A loop proline is the most distinctive residue of this site on the antibiotic biosynthesis monooxygenase from Pseudonocardiales, and the starting nanobody met it with two tryptophans. Every structure and binding effect described here came from a prediction model's assessment of the interface, and none was measured.

Target: MAIVVRAELRIAPGTREEFLKAATALTDAAAKEAGTLRYDWYTSDDPTEFVVIEEYADPDAALAHNQNCAVLLRRIGKVAEITSADLHGYLGPTLEAWVAERSFAHAYSPLG

Starting nanobody: EVQLVESGGGLVQAGGSLRLSCVASGIDIGDTAMAWYRQPPGNERDWVATIFGDKTEYADSVKGRFTVSRDNAKNTLYLQMNSLEPEDTATYYCWDFLGNIWGQGTLVTVSS

Here is the predicted structure of the unmutated complex.
């Protein structure tokens, strides 16, 4: 079952160019991942705010993305903070643990 | 617990130089973006400079005059301030982006 993630991020002042380089690299890597179905970035009129919407074929695909992009995700984490993350679907035990460890993260099960 | 302690402020004549230090404990400053802000008397805090990874960025008002750097072995952030102007008079704060932690500030007074 698909996993859909919406995450909000705030970046450190002065770091927009570095953040956009990493976000572009993540998008390029995601495009090559068979299990990553969507990886879209959005901005607002606040230049430090970003949203990413991600879709994965299943929980293993989401975990594979994190492993494949570990270096990029670590680099982006030095200049960006996830302020909200909503994960939708049947997440499985690893993603459920990830959500449980993070106050900004919330899990939503399918309605029916 | 994370603590940031600024030092090196003082009275300096216009055209002079100062180096500010910010000693961190409870975090590794190499793992986060670090910034300097300043608060002129009776005004809000203004961003001055950010260091992240091996990159630096500066507010337009200080470019070419101020240099941010860090010594990861000493867990210390620096701000080298050259060609000081009376408008640089402010309390200077270091700031940890990921922890959203401020130091106590160090006062810089630039006399004409």
């Amino acid at each position: 079952m698909a996993i859909v993630v919406r995450a909000e991020l705030r970046i450190a002042p002065g770091t927009r160019e570095e953040f956009l380089k990493a976000a572009t690299a993540l998008t390029d890597a995601a495009a090559k991942e068979a299990g990553t179905l969507r990886y879209d970035w959005y901005t607002s009129d606040d230049p430090t705010e970003f949203v990413v919407i991600e879709e994965y074929a299943d929980p293993d695909a989401a975990l594979a993305h994190n492993q494949n992009c570990a270096v990029l995700l670590r680099r982006i984490g030095k200049v960006a903070e996830i302020t909200s993350a909503d994960l939708h679907g049947y997440l499985g035990p690893t993603l459920e643990a990830w959500v449980a460890e993070r106050s900004f993260a919330h899990a939503y099960s399918p309605l029916g | 617990e994370v603590q940031l302690v600024e030092s090196g402020g003082g009275l300096v004549q216009a055209g002079g130089s100062l180096r500010l230090s910010c000693v961190a404990s409870g975090i590794d400053i190499g793992d986060t973006a670090m910034a300097w802000y300043r608060q002129p008397p009776g005004n809000e805090r203004d961003w001055v400079a950010t260091i992240f990874g091996d990159k630096t960025e500066y507010a337009d008002s200080v470019k070419g005059r101020f240099t941010v750097s860090r010594d990861n072995a000493k867990n210390t952030l620096y701000l080298q301030m050259n060609s000081l102007e009376p408008e640089d008079t402010a309390t200077y704060y270091c700031w940890d982006f990921l922890g959203n932690i401020w130091g106590q500030g160090t006062l810089v007074t630039v006399s004409s």

Numbering is sequential along each chain, with no antibody scheme. The site comprised the target's Arg10 to Glu18 stretch, including that proline, Pro13, and the neighbouring Gly77 to Glu81. All edits were on the binder, and the starting sequence was the first running best.

The first design was D54T+E57D in CDR2. Asp54 had no steady contact, while Glu57 lay against target Gly14, near the like-charged Glu17. Think of the pair as a predicted downgrade to binding. The model could not place the variant confidently, and the contacts did not explain why.

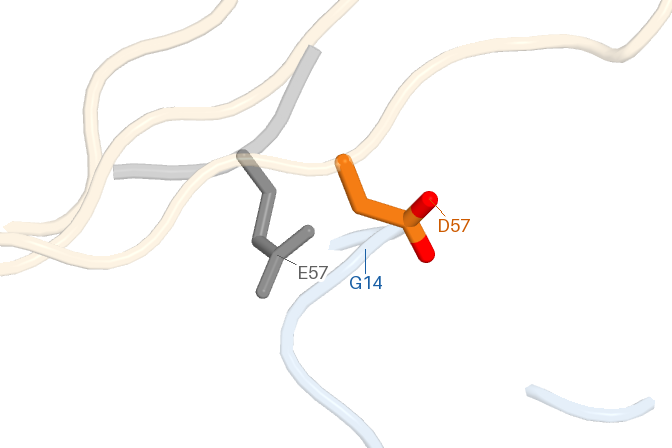
E57D beside target Gly14, with the old side chain gray, the new one orange and the target blue. These views use one predicted model apiece and draw its polar contacts as dashes; only those that persist from model to model count as bonds in the text.

F52H+F97D changed two aromatics. Phe52 in CDR2 had touched target Thr15, Glu18 and Val79, and Phe97 in CDR3 had covered target Arg10 to Ala12 and Val79 to Glu81. The edits appeared to impair predicted binding. No reliable pose emerged, perhaps because polar groups were costly to bury around Val79.

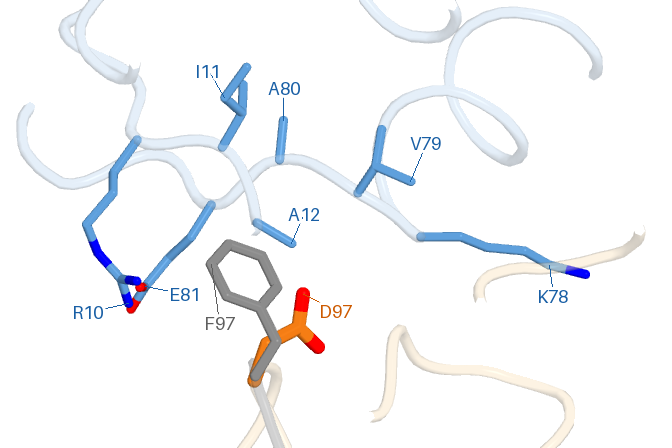
F97D overlaid on the earlier pose, among target Arg10 to Ala12 and Lys78 to Glu81.

F97G alone removed the ring spanning those two target stretches. The expected effect on affinity was detrimental. The binder's placement became uncertain, plausibly because glycine left the space empty and loosened CDR3.

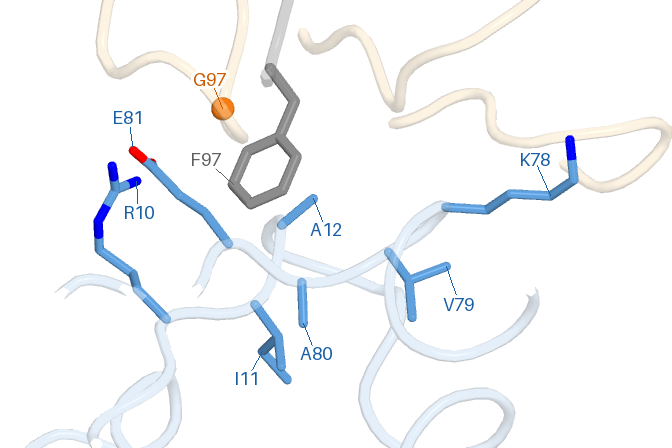
F97G with target Arg10 to Ala12 and Lys78 to Glu81.

F97L put a smaller, aliphatic side chain in that same space. Think of it as a large upgrade to modelled binding, and it became the running best. Leu97 kept contact with target Ala12 and Val79 to Glu81, and its backbone hydrogen-bonded to Arg10. The binder's Ala35, Trp95 and Asn100 also gained contacts with target Pro13, Ala12 and Arg10, respectively. Leucine probably let the surrounding surface settle closer.

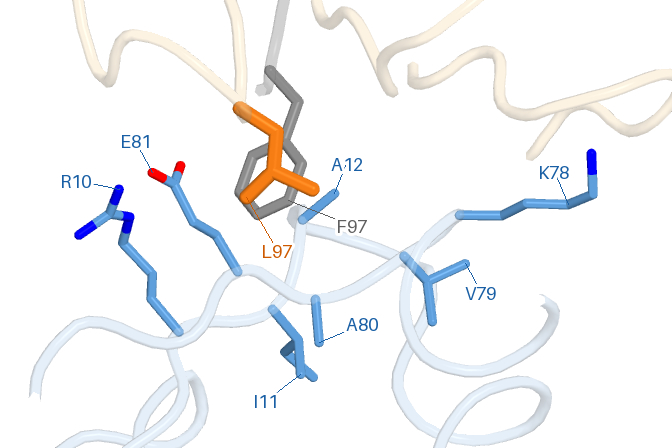
F97L with target Arg10 to Ala12 and Lys78 to Glu81.

On that background, N100W enlarged the CDR3 residue resting on target Arg10. It appeared to impair predicted binding severely. The model found no convincing complex, suggesting too little room for an indole.

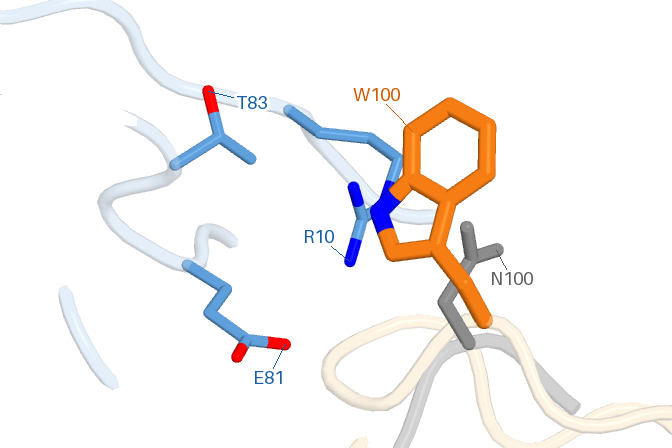
N100W overlaid on the earlier pose, near target Arg10, Glu81 and Thr83.

W95Y swapped the CDR3 aromatic lying against target Ala12 and Pro13. The computed effect on affinity was strongly detrimental, with no dependable pose. Proline packs well on aromatic faces, but tyrosine's smaller ring may not have covered enough.

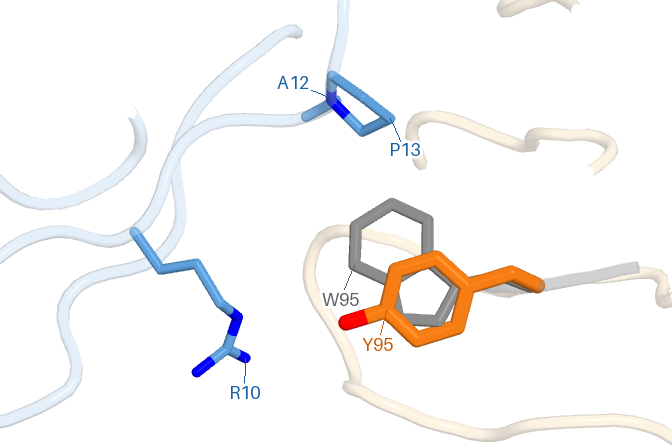
W95Y overlaid on the earlier pose, with target Arg10, Ala12 and Pro13.

T50L+L97I replaced the CDR2 threonine that hydrogen-bonded to the target's Pro13 backbone, plus the leucine beside target Ala12 and Val79. Think of this as a major predicted downgrade. The binding mode was unresolved, and either the lost hydroxyl or isoleucine's branching next to the backbone could have been responsible.

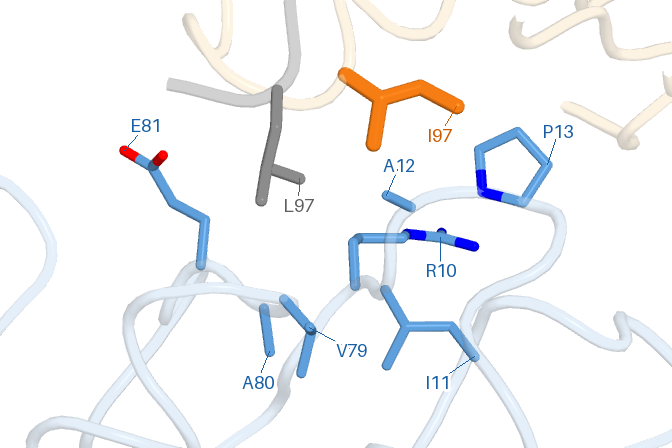
L97I with target Arg10 to Pro13 and Val79 to Glu81.

L97Y+L98I changed that same leucine and its neighbour, which only grazed target Glu81. Together they appeared to impair modelled binding greatly, leaving no trustworthy pose. A ring at 97 may again have been too bulky, though L98I was not tested separately.

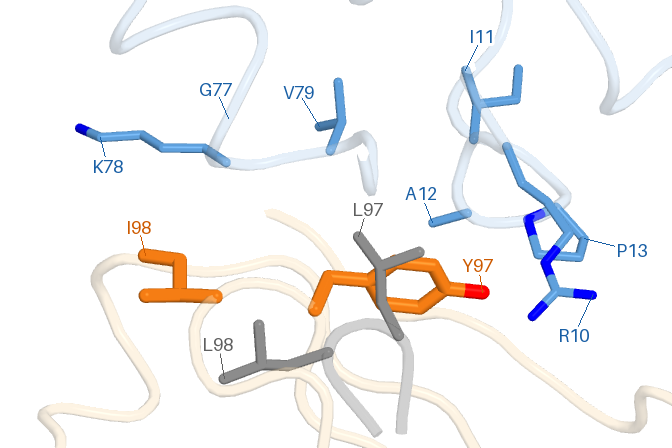
L97Y+L98I with target Arg10 to Pro13 and Gly77 to Val79.

L97F+N100D edited two residues that contacted target Arg10. The expected effect on affinity was strongly detrimental. Phe97 resumed its original contacts, the binder's Ala35 and Trp95 lost the ones they had gained, and Asp100 formed no steady contact despite its complementary charge. Given the earlier single edit at 97, restoring phenylalanine could have explained much of the loss.

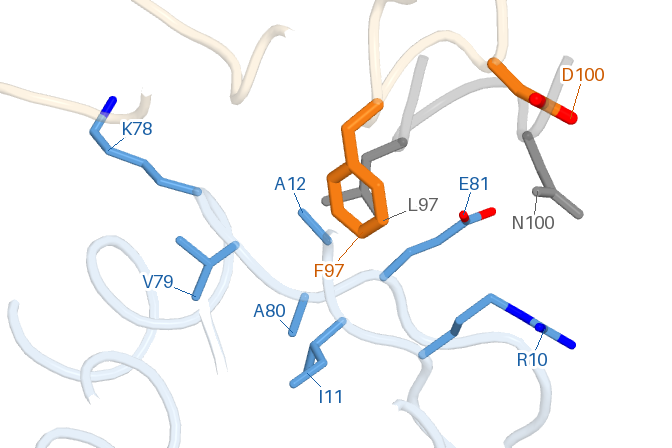
L97F+N100D with target Arg10 to Ala12 and Lys78 to Glu81.

W95D put a small acid where the indole had met target Ala12 and Pro13. Think of it as a steep downgrade in predicted binding. The complex became uncertain, probably because a carboxylate offered little to those nonpolar side chains.

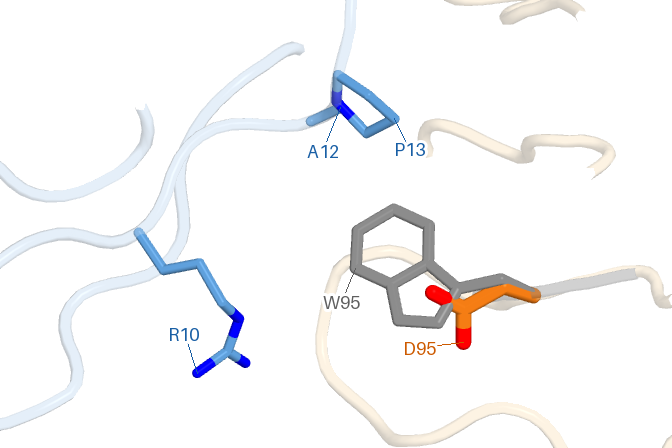
W95D overlaid on the earlier pose, with target Arg10, Ala12 and Pro13.

K55E+W95R replaced that tryptophan along with CDR2's Lys55, which in the running best formed a salt bridge with target Glu18. The pair appeared to impair computed binding badly, and no clear pose remained. Repulsion from Glu18 and lost proline packing were both plausible causes.

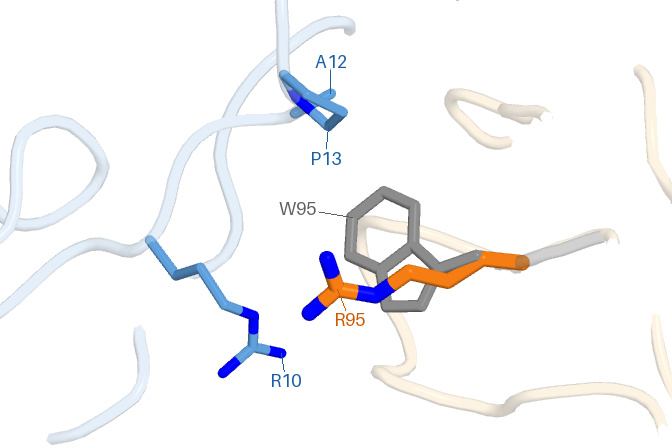
W95R overlaid on the earlier pose, with target Arg10, Ala12 and Pro13.

F52G removed the ring lying on target Thr15, Glu18 and Val79. The predicted effect on affinity was strongly detrimental. The model could not settle on a placement, suggesting that this patch needed a sizeable side chain over it.

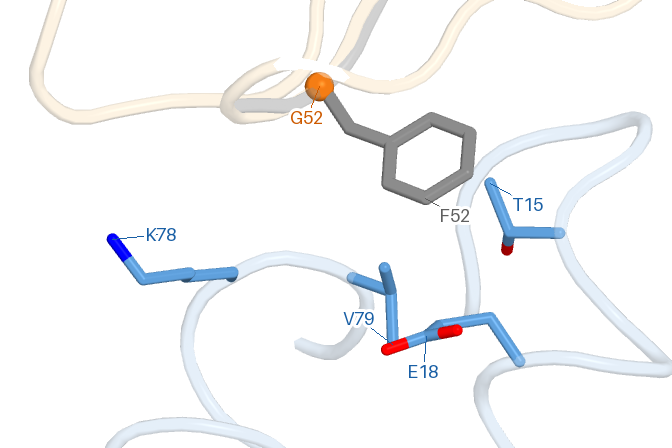
F52G overlaid on the earlier pose, with target Thr15, Glu18, Lys78 and Val79.

T50P+K55Q changed the partners of the target's Pro13 backbone and Glu18 carboxylate. Think of it as another large modelled downgrade, without a reliable pose. Proline lacks the hydroxyl and might have distorted the strand, while glutamine cannot form a salt bridge.

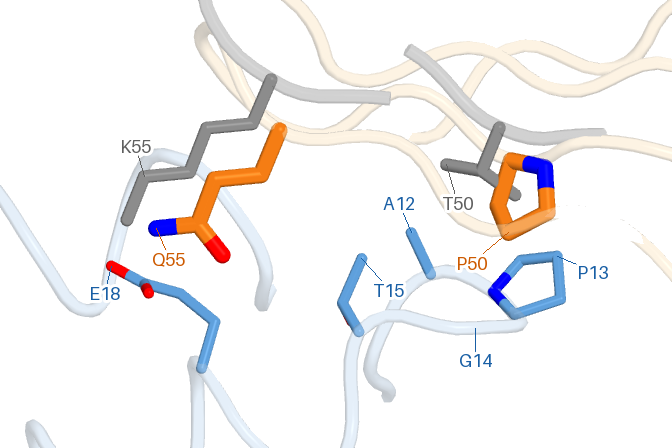
T50P+K55Q overlaid on the earlier pose, with target Ala12 to Thr15 and Glu18.

L98K put a positive charge on the CDR3 position that brushed target Glu81. It appeared to improve predicted binding and joined F97L in the running best. Lys98 only skimmed target Arg10 and Glu81, so the contacts did not explain the gain. Longer-range attraction to Glu81 was one possibility.

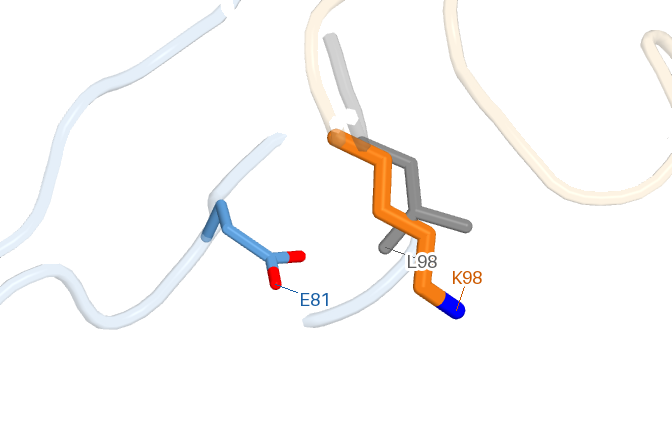
L98K beside target Glu81.

F52R+N100S altered the ring over target Thr15, Glu18 and Val79 and the asparagine against target Arg10. The expected effect on affinity was strongly detrimental, with no credible pose. Arginine could in principle have paired with Glu18, but both edits may have sacrificed packing.

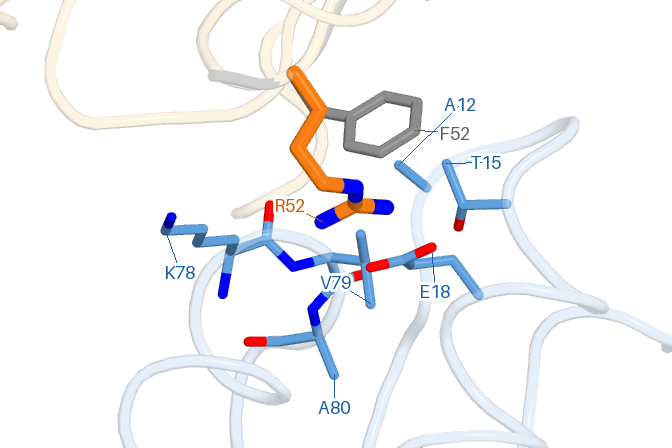
F52R overlaid on the earlier pose, near target Thr15, Glu18, Lys78 and Val79.

L97Q introduced an amide where leucine now touched target Arg10 to Ala12 and Val79 to Glu81. Think of it as a large predicted downgrade. The binder lost its well-defined placement, and since glutamine is close to leucine in size, polarity was the likely problem.

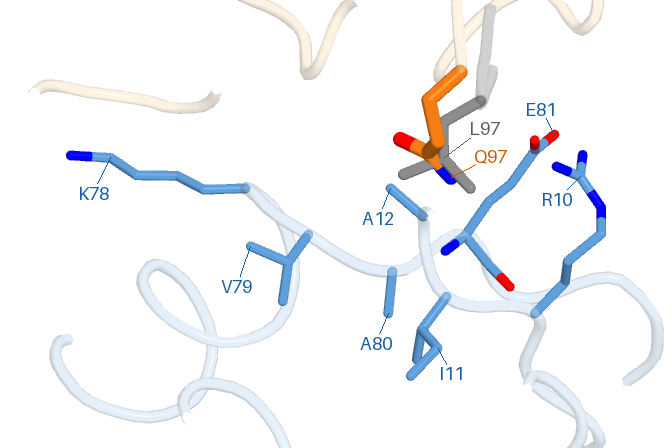
L97Q with target Arg10 to Ala12 and Lys78 to Glu81.

W95M exchanged the indole on target Ala12 and Pro13 for a flexible nonpolar chain. It appeared to impair modelled binding sharply and gave no secure pose. Alongside the other replacements here, this suggested that tryptophan's broad, flat face mattered beyond simple hydrophobicity.

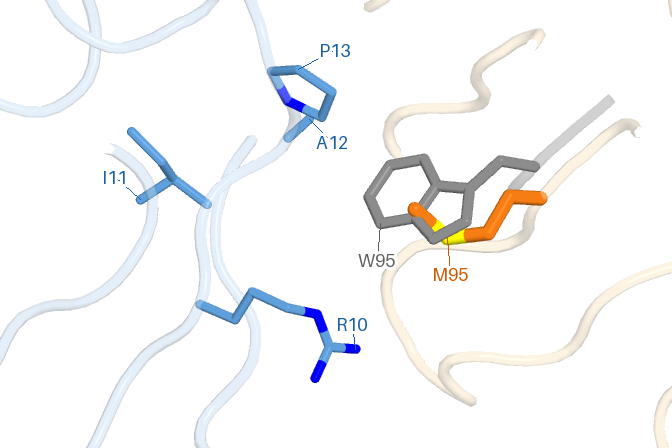
W95M with target Arg10 to Pro13.

T32Q+F52W lengthened a CDR1 residue with no steady contact and enlarged the ring on target Thr15, Glu18 and Val79. The predicted effect on affinity was beneficial, and both edits entered the running best. Gln32 hydrogen-bonded to the target's Gly77 backbone and Glu81 and leaned on Lys78. Trp52 kept the old contacts and also reached target Lys78, which gained packing from binder Asp31 and a backbone-to-backbone hydrogen bond with binder Ala33. Fuller engagement of this helix end probably helped, but neither edit could be credited alone.

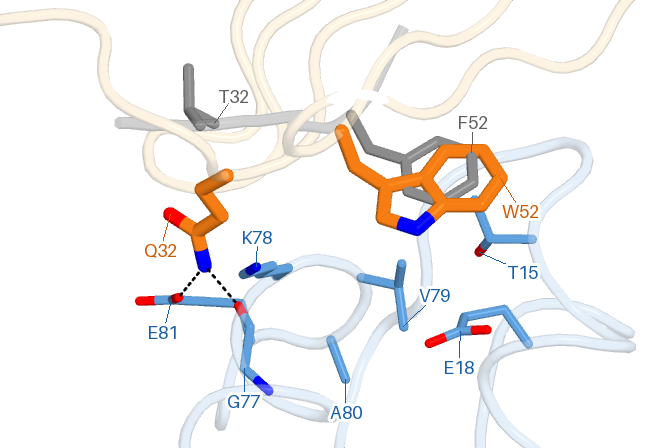
T32Q+F52W with target Thr15, Glu18 and Gly77 to Glu81.

A33T added a branched side chain to the CDR1 residue making that backbone bond with target Lys78. Think of it as a downgrade to computed binding. Thr33 still hydrogen-bonded to the Lys78 backbone, and binder Trp52 gained a bond to target Glu18. However, binder Asp31 and Gln32 lost their packing on Lys78, and Gln32 lost its bond to target Gly77. The added bulk may have nudged CDR1 away.

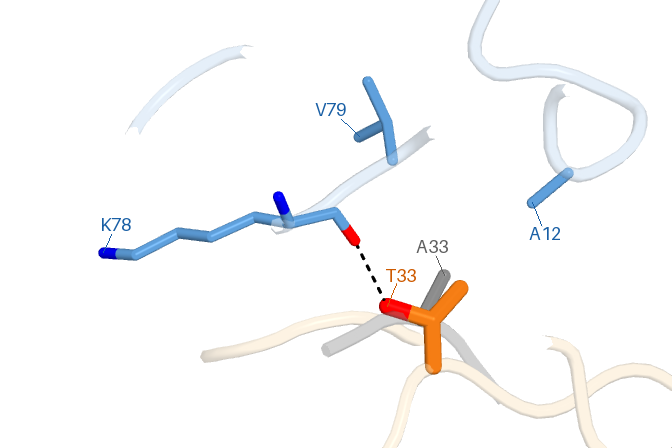
A33T with target Ala12, Lys78 and Val79.

The best design overall was T32Q+F52W+F97L+L98K, which had a confidently modelled interface and was predicted to bind far better than the start.

Its sequence: EVQLVESGGGLVQAGGSLRLSCVASGIDIGDQAMAWYRQPPGNERDWVATIWGDKTEYADSVKGRFTVSRDNAKNTLYLQMNSLEPEDTATYYCWDLKGNIWGQGTLVTVSS

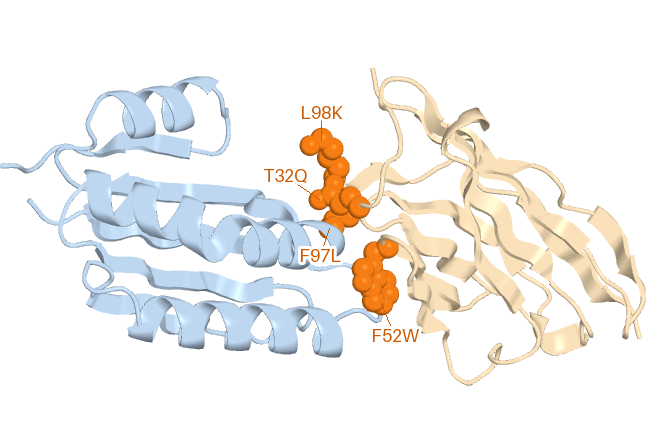
The whole final complex, with the target pale blue, the binder pale orange and side chains that differ from the start as orange spheres.

For this target, the predictions favored a binder that surrounded Pro13 with Trp95, Trp47, Tyr37 and Ala35, while Thr50 hydrogen-bonded to the proline's backbone. Between the two target stretches they favored leucine at binder position 97, where phenylalanine, glycine and glutamine all fared worse. Position 52 was best served by a large aromatic over target Thr15, Glu18 and Val79, with binder Lys55 pairing with Glu18.

Around target Lys78, the preferred binder arrangement was Asp31 for a salt bridge, Gln32 for hydrogen bonds and a small Ala33. At the edge, lysine beat leucine at 98, and no design replacing Asn100 came out ahead. The predictions argued against replacing Trp95, putting small or polar residues at 52 or 97, and adding bulk at 33 or 100.